The target is a DUF7674 domain-containing protein from an unclassified Acinetobacter.

Target sequence: MINQEIFFDKLFDLVPKLRLFYENEKMEWLPDNPPVTFLMSNLAREILKERFDIDIFSKLFIIIEDGVNSEKIGDAVATGFLESLYFNSNNLEKKMFLSLMGVNSKTYIISLCEFHGISL

Starting nanobody, numbered sequentially along the chain: QVQLQESGGGLVQAGGSLTLSCAVSGLTSSNPATGWFRQAPGKEREFVAAIRWGDGSTYYTDSVKGRFTISRDNAKNTVFLQMNSLKPEDTAVYYCAASDHFFEEFVHRRPLYVYWGQGTQVTVSS

The predicted pose of the binder on its target:
Amino acid sequence: MINQEIFFDKLFDLVPKLRLFYENEKMEWLPDNPPVTFLMSNLAREILKERFDIDIFSKLFIIIEDGVNSEKIGDAVATGFLESLYFNSNNLEKKMFLSLMGVNSKTYIISLCEFHGISL
Amino acid sequence: QVQLQESGGGLVQAGGSLTLSCAVSGLTSSNPATGWFRQAPGKEREFVAAIRWGDGSTYYTDSVKGRFTISRDNAKNTVFLQMNSLKPEDTAVYYCAASDHFFEEFVHRRPLYVYWGQGTQVTVSS
């Protein structure tokens, strides 16, 4: 079962520069700990600032799907990371991301779009 | 693209009133919050007030309770800060800020807010 630490470790192995961003975010929140949903949302926005190729995004969506399926962190990955990544992306990226999403990730985005009246 | 645009700042006499507005566009999350922060010269940006979009719950720093009121026009996606009984120590640049995610216990925390306006100057003369 993937937990928060494993999810972040996989993410940082794929995109190493996110580790410094993550540590800086945690420092800004001291003495509190930032909400995990918030951290995931911010990490997704940082990823969109980079021009990664499809191979990197393909691996990313495997990590996301594992996270979405987790009983421990699935809600945070879906509502924080996946939502932020998809809805802050441009139209070309949205098409690519939909093609790379695992089953539960795609189901979540489709359901959220139906809830908001957004066409896919 | 989330955009926040403040308006309504200016010069006002102590004891006077002023209303700030923040036009919010592009905020598509289901549970957002909007707040006001202020920064006096030489000081860090500090929390003033926030409103949860879902249920209209409001939050204030102690120094403004009873004097300031935050509100939201749901139809126009505009957030207001009504400032009454203004004091010289209220002089600051006021920033509208927003978060995709409301967390009651952290609503006062600056890093929760990822979208920021450019700020509007409020100057309270004695």
């Amino acid at each position: 079962m993937i937990n928060q630490e494993i999810f972040f470790d996989k993410l940082f192995d794929l995109v190493p520069k996110l580790r410094l961003f993550y540590e800086n975010e945690k420092m800004e929140w001291l003495p509190d700990n930032p909400p995990v949903t918030f951290l995931m949302s911010n990490l997704a926005r940082e990823i969109l600032k980079e021009r990664f190729d499809i191979d990197i995004f393909s691996k990313l969506f495997i990590i996301i799907e594992d996270g979405v399926n987790s009983e421990k962190i699935g809600d945070a990955v879906a509502t924080g990371f996946l939502e932020s990544l998809y809805f802050n992306s441009n139209n070309l990226e949205k098409k690519m991301f939909l093609s790379l999403m695992g089953v539960n990730s795609k189901t979540y985005i489709i359901s959220l779009c139906e809830f908001h009246g957004i066409s896919l | 693209q989330v955009q926040l645009q403040e308006s309504g700042g200016g010069l006002v006499q102590a004891g006077g009133s002023l209303t700030l507005s923040c036009a919010v566009s592009g905020l598509t999350s289901s549970n957002p919050a909007t707040g006001w922060f202020r920064q006096a010269p030489g000081k860090e940006r500090e929390f003033v007030a926030a409103i949860r979009w879902g249920d209209g719950s409001t939050y204030y720093t102690d120094s403004v309770k009873g004097r300031f009121t935050i509100s939201r026009d749901n139809a126009k996606n505009t957030v207001f800060l009504q400032m009454n009984s203004l004091k010289p120590e209220d002089t600051a640049v006021y920033y509208c800020a927003a978060s995709d995610h409301f967390f009651e216990e952290f609503v006062h925390r600056r890093p929760l807010y990822v979208y920021w306006g450019q700020g509007t100057q409020v100057t309270v003369s004695s």

Every structure and binding verdict here comes from a computed prediction of the interface, not from measurement.

Q: Does the nanobody with S30R, in CDR1, retain less affinity than the starting design?

A: No, it is predicted to hold more. S30 makes no lasting contact, whereas the longer, positively charged arginine forms a salt bridge with target E83. It also hydrogen-bonds to target Y108 and rests against target L112 and H116. This new foothold probably explains the gain, and S30R joins the running best.

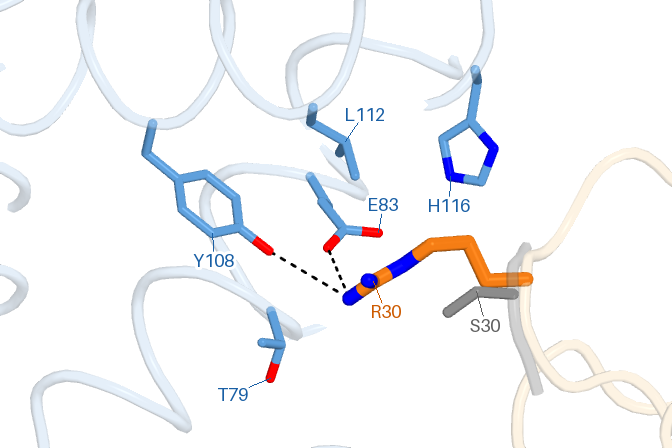
S30R near target E83, Y108, L112 and H116, with the old side chain gray, the new one orange and target residues blue. Here and below, any dashes link polar atoms that lie close in one sampled model; the text follows the consensus of the predictions, so the two can differ.

Q: Do F106I and R109K, both in CDR3, compromise binding relative to the running best?

A: Yes, predicted binding suffers badly. Binder F106 lies against target W29, D32 and P35. Binder R109 pairs with D32, leans on W29 and hydrogen-bonds to the backbone of E28 and W29. The variant cannot be placed reliably, so both substitutions are dropped. Isoleucine lacks the flat ring and lysine offers fewer hydrogen bonds, and either could matter.

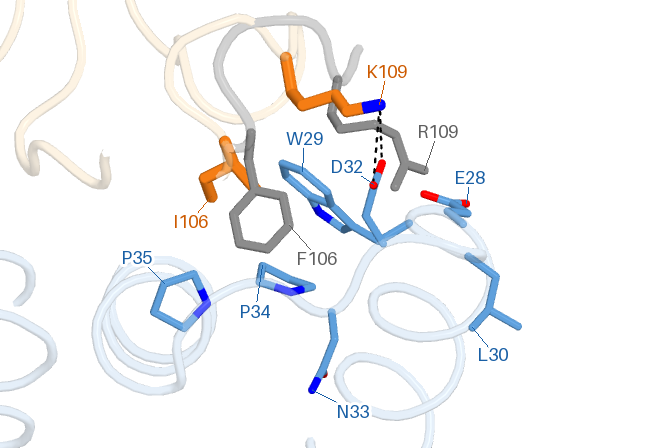
F106I and R109K with target E28, W29, D32 and P35.

Q: How does H108Y, in CDR3, affect this binder compared with the running best?

A: It probably matches it in predicted binding. The histidine has no stable partner and the tyrosine only grazes target D32, so the interface changes little. H108 stays.

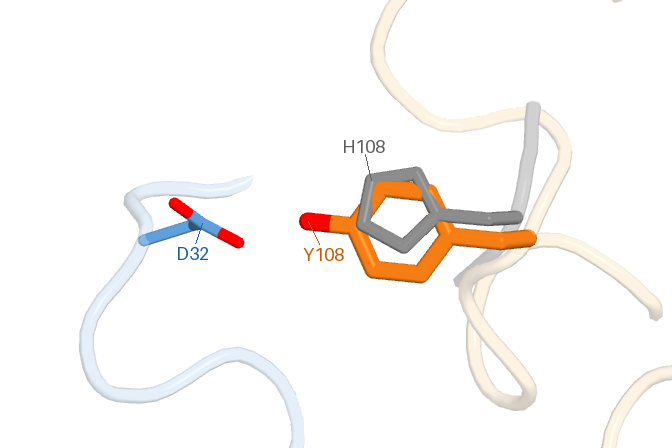
H108Y beside target D32.

Q: True or false: would the CDR3 pair D100E and R109Y outperform the running best?

A: False, it is predicted to underperform by a wide margin, and no dependable binding arrangement emerges. Binder D100 normally forms a salt bridge with target R45, and glutamate keeps that charge but extends its reach. Tyrosine removes the charge that binder R109 offers target D32. The effects cannot be separated, and neither substitution is kept.

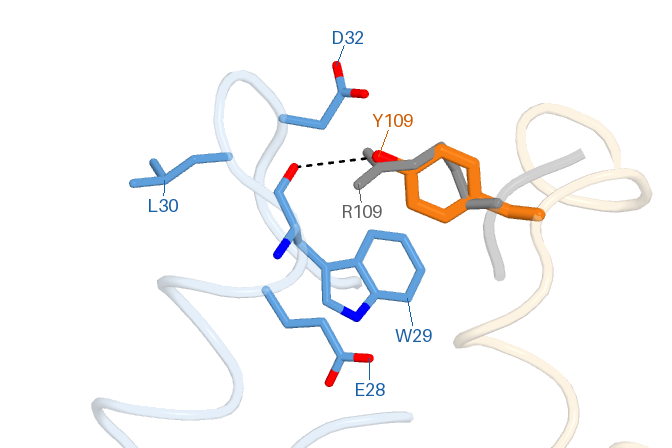
R109Y with target E28, W29, L30 and D32.

Q: Does the variant with L27N in CDR1 and F103Y in CDR3 retain less affinity than the running best?

A: No, it is predicted to hold much more. Position 27 makes no steady contact before or after. Y103 keeps the old ring's contact with target P35 and also reaches F38. Elsewhere, binder H101 meets target F38, while binder R30 gains target F87 and loses its hydrogen bond to target Y108.

The tyrosine is the more visible change, but asparagine could influence the shape of CDR1, so neither gets sole credit. Both carry forward.

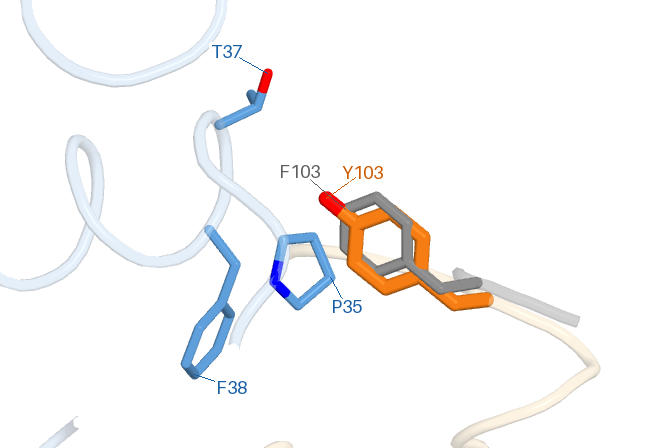
F103Y with target P35, T37 and F38.

Q: Do S99M and Y103R, in CDR3, compromise binding relative to the running best?

A: Yes, modelled binding falls sharply, and the binder's placement becomes uncertain. The small S99 just brushes target F38, so methionine may crowd that spot. Arginine puts a charge where Y103 meets the nonpolar target residues P35 and F38, plausibly a poor match. Both are discarded.

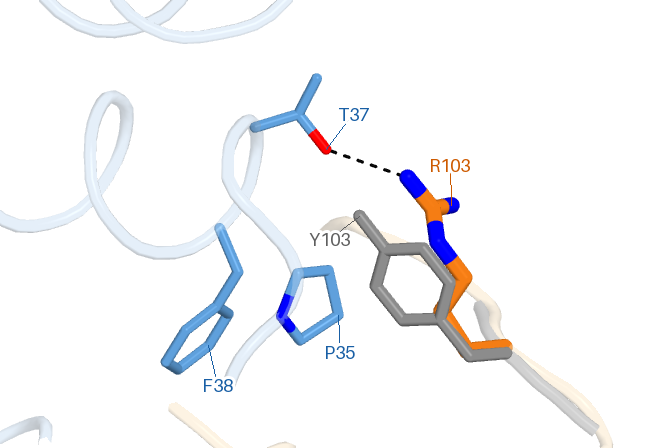
Y103R with target P35, T37 and F38.

Q: How do R109S and L112H, in CDR3, affect this binder compared with the running best?

A: The variant is expected to underperform it greatly. Binder R109 grips target D32 and the backbone from E28 to L30, while binder L112 nestles against target W29 and F38. With a short serine and a more polar histidine, the nanobody docks differently: S109 hydrogen-bonds to target H116, which H112 only skims. Losing the original anchors probably drives the move, and the running best stands.

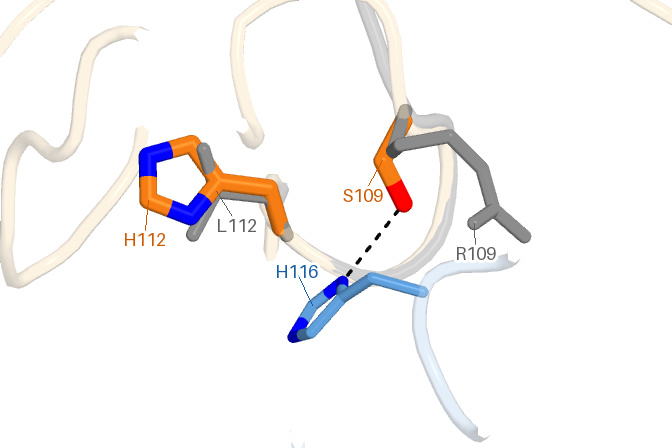
R109S and L112H near target H116, with the old binder laid onto the new pose.

Q: True or false: would H101F with Y115D, both in CDR3, outperform the running best?

A: True, it is predicted to bind better. F101 gives up histidine's hydrogen bond to target S41 but still covers T37, F38 and S41. Binder Y115 only brushes target R45 and N88, whereas D115 forms a salt bridge with R45, joining binder D100. Framework residue Q1 also gains a backbone hydrogen bond to target N88.

The greasier ring, the added charge pair or both may help. Both substitutions enter the running best.

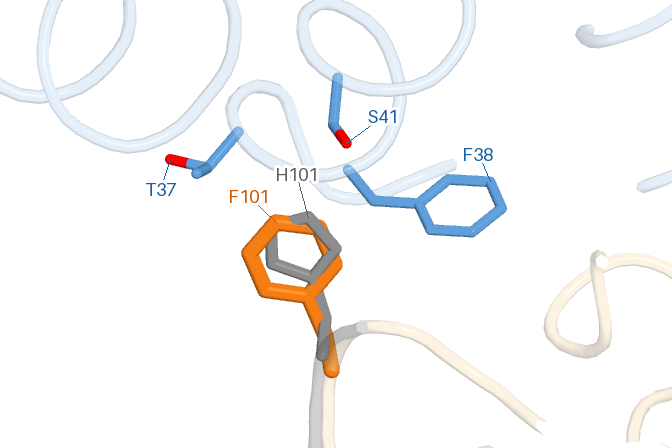
H101F with target T37, F38 and S41.

Q: Does the CDR3 variant with D100Q and D115N retain less affinity than the running best?

A: Yes, it is predicted to retain far less. Replacing the acids with neutral amides removes their salt bridges to target R45. Q100 still touches it, but N115 has no steady partner. Binder V114 also loses R45, and binder Q1 loses target N88. This suggests that R45 needs opposite charge rather than mere polarity, and the aspartates stay.

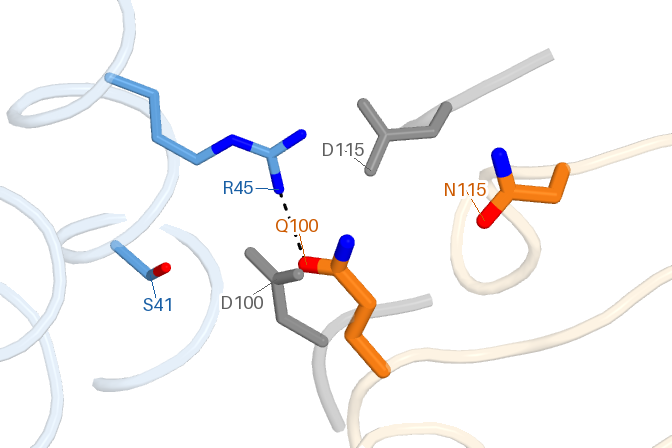
D100Q and D115N with target S41 and R45.

Q: Do R30F in CDR1 and Y103F in CDR3 compromise binding relative to the running best?

A: Yes, computed binding weakens. F30 lies against target E83, F87, H116 and I118, but cannot form arginine's salt bridge with E83. Binder position 103 loses its hydroxyl and keeps its contact with target P35. The broader packing apparently fails to cover the losses, so neither substitution is kept.

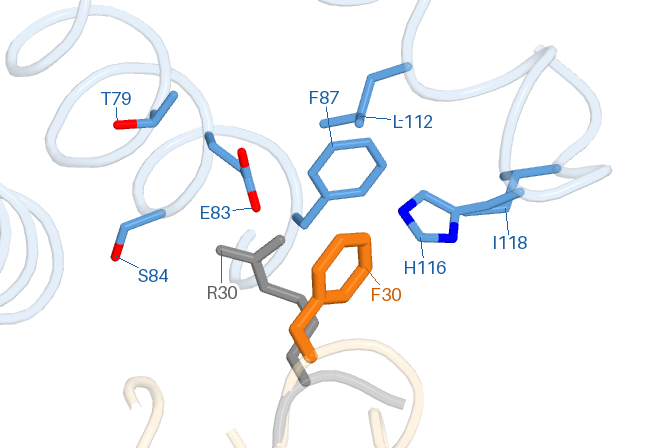
R30F with target E83, F87, H116 and I118.

Q: How does P111R, in CDR3, affect this binder compared with the running best?

A: It probably falls far behind in predicted binding. Arginine keeps proline's contacts with target E28 and W29 and adds a salt bridge to E25, but binder R109 loses its hydrogen bond to the target L30 backbone. These contacts hardly explain so large a drop. Perhaps proline's rigid ring holds the loop in shape. P111 remains.

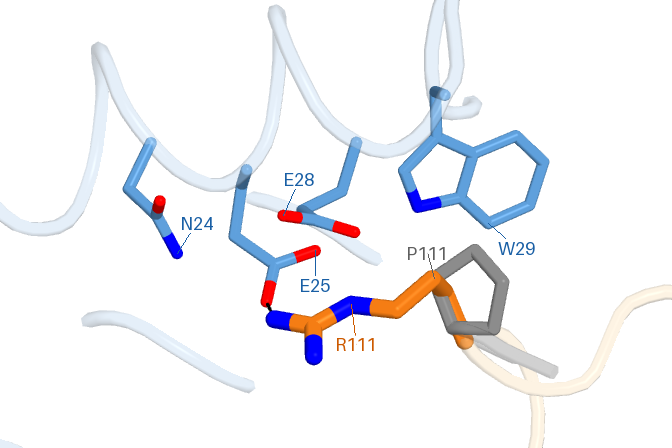
P111R with target E25, E28 and W29.

Q: True or false: would Y103F with V114T, both in CDR3, outperform the running best?

A: False, it is predicted to do far worse. Binder V114 sits against target F38 and R45. Threonine, similar in size but polar, hydrogen-bonds to R45 and loses that packing. F103 still meets target P35. The lost packing is a plausible cause, though the missing tyrosine hydroxyl may contribute. Neither carries forward.

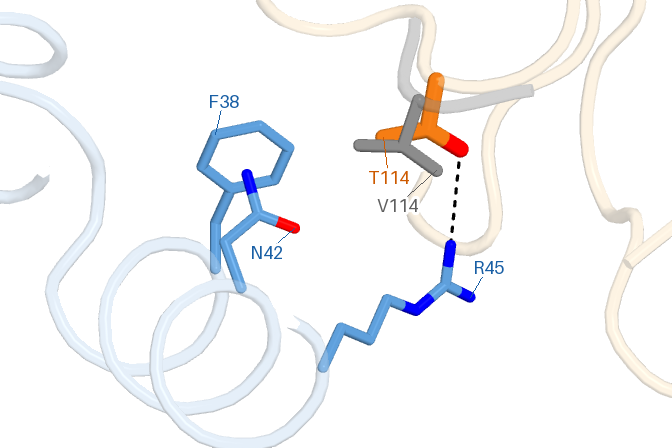
V114T with target F38, N42 and R45.

Q: Does the CDR3 variant with Y103F and R109Q retain less affinity than the running best?

A: Yes, its modelled affinity is much lower. Glutamine manages a hydrogen bond to target D32 but loses arginine's salt bridge, backbone bonds and contact with W29. F103 stays on target P35, so the contacts point toward position 109, although this trial does not isolate it. The running best is unchanged.

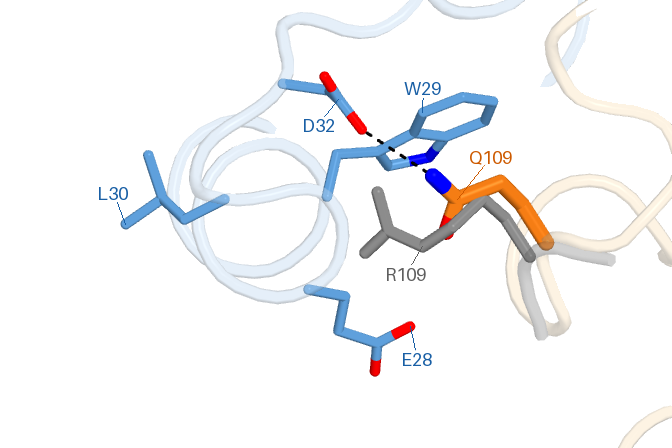
R109Q with target E28, W29, L30 and D32.

Q: Do F101M and P111Y, in CDR3, compromise binding relative to the running best?

A: Yes, the predicted loss is severe, with no trustworthy model of the complex. Flexible methionine replaces the ring covering target T37, F38 and S41, and bulky tyrosine replaces the proline beside target E28 and W29. Either could unsettle the fit, and both are set aside.

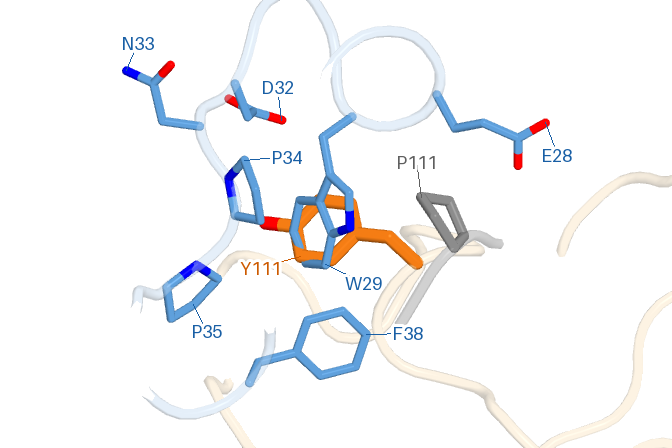
P111Y near target E28 and W29, with the variant laid onto the earlier design's pose.

Q: How do D100P and F101G, in CDR3, affect this binder compared with the running best?

A: The variant is expected to underperform it heavily. P100 touches target F38 but cannot pair with R45, and glycine has no side chain to cover T37, F38 and S41. Binder V114 loses target R45, and binder Q1 loses target N88. Both substitutions may also reshape the loop's backbone, and neither is kept.

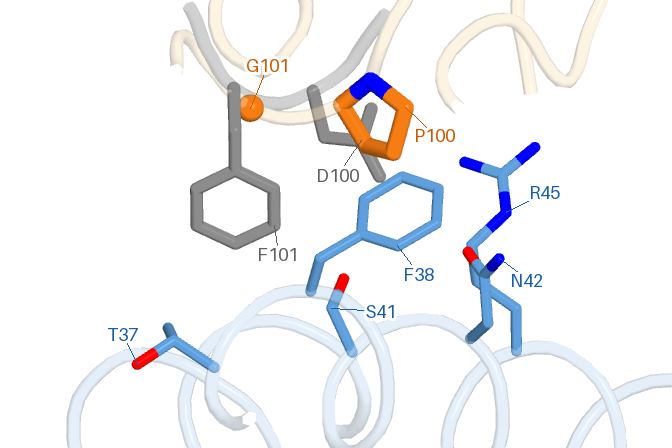
D100P and F101G with target T37, F38, S41 and R45.

Q: True or false: would R30H in CDR1 with Y103F in CDR3 outperform the running best?

A: False, it is predicted to fall far short, and the running best stands. The shorter, mostly neutral histidine scarcely reaches target E83 and loses F87, while F103 keeps target P35. The earlier R30F variant also carries Y103F and loses less, suggesting that broad packing at position 30 is worth more than histidine's glancing contact.

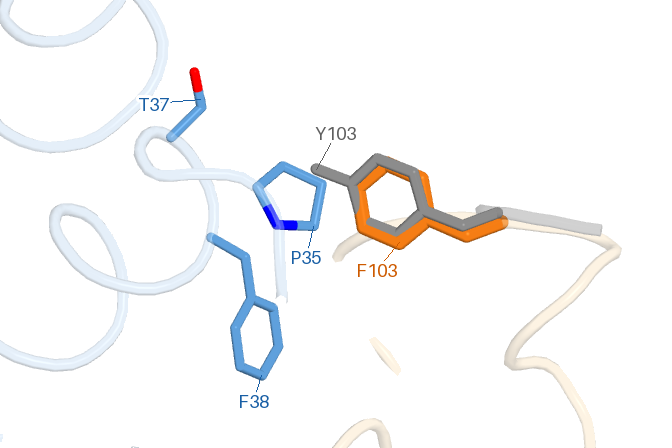
Y103F with target P35, T37 and F38.

The overall best design carries L27N, S30R, H101F, F103Y and Y115D. It has a confidently modelled interface and is predicted to bind far better than the starting nanobody.

Final sequence: QVQLQESGGGLVQAGGSLTLSCAVSGNTSRNPATGWFRQAPGKEREFVAAIRWGDGSTYYTDSVKGRFTISRDNAKNTVFLQMNSLKPEDTAVYYCAASDFFYEEFVHRRPLYVDWGQGTQVTVSS

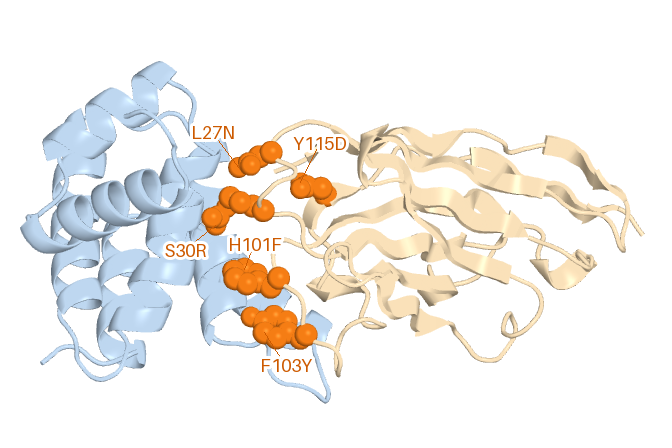
The final complex, with the target pale blue, the binder pale orange and side chains that differ from the start as orange spheres.

The predictions favor a binder that combines matched charges with nonpolar packing, mostly through CDR3. Binder D100 and D115 pair with target R45, binder R30 with target E83, and binder R110, never varied here, with target E28. Arginine also suits binder position 109, where it engages target D32, W29 and the nearby backbone together.

For packing, the predictions favor binder F101 over target T37, F38 and S41, and the rings of binder Y103 and F106 around target P35. Binder P111, L112 and V114 supply nonpolar surface along target W29 and F38. Tyrosine looks preferable to phenylalanine at 103, although that evidence, like much of the rest, comes from paired substitutions.

The predictions argue against neutralizing the paired charges, removing the aromatic rings or making the nonpolar contacts polar. They also favor keeping proline at binder position 111, even when a replacement offers an extra salt bridge.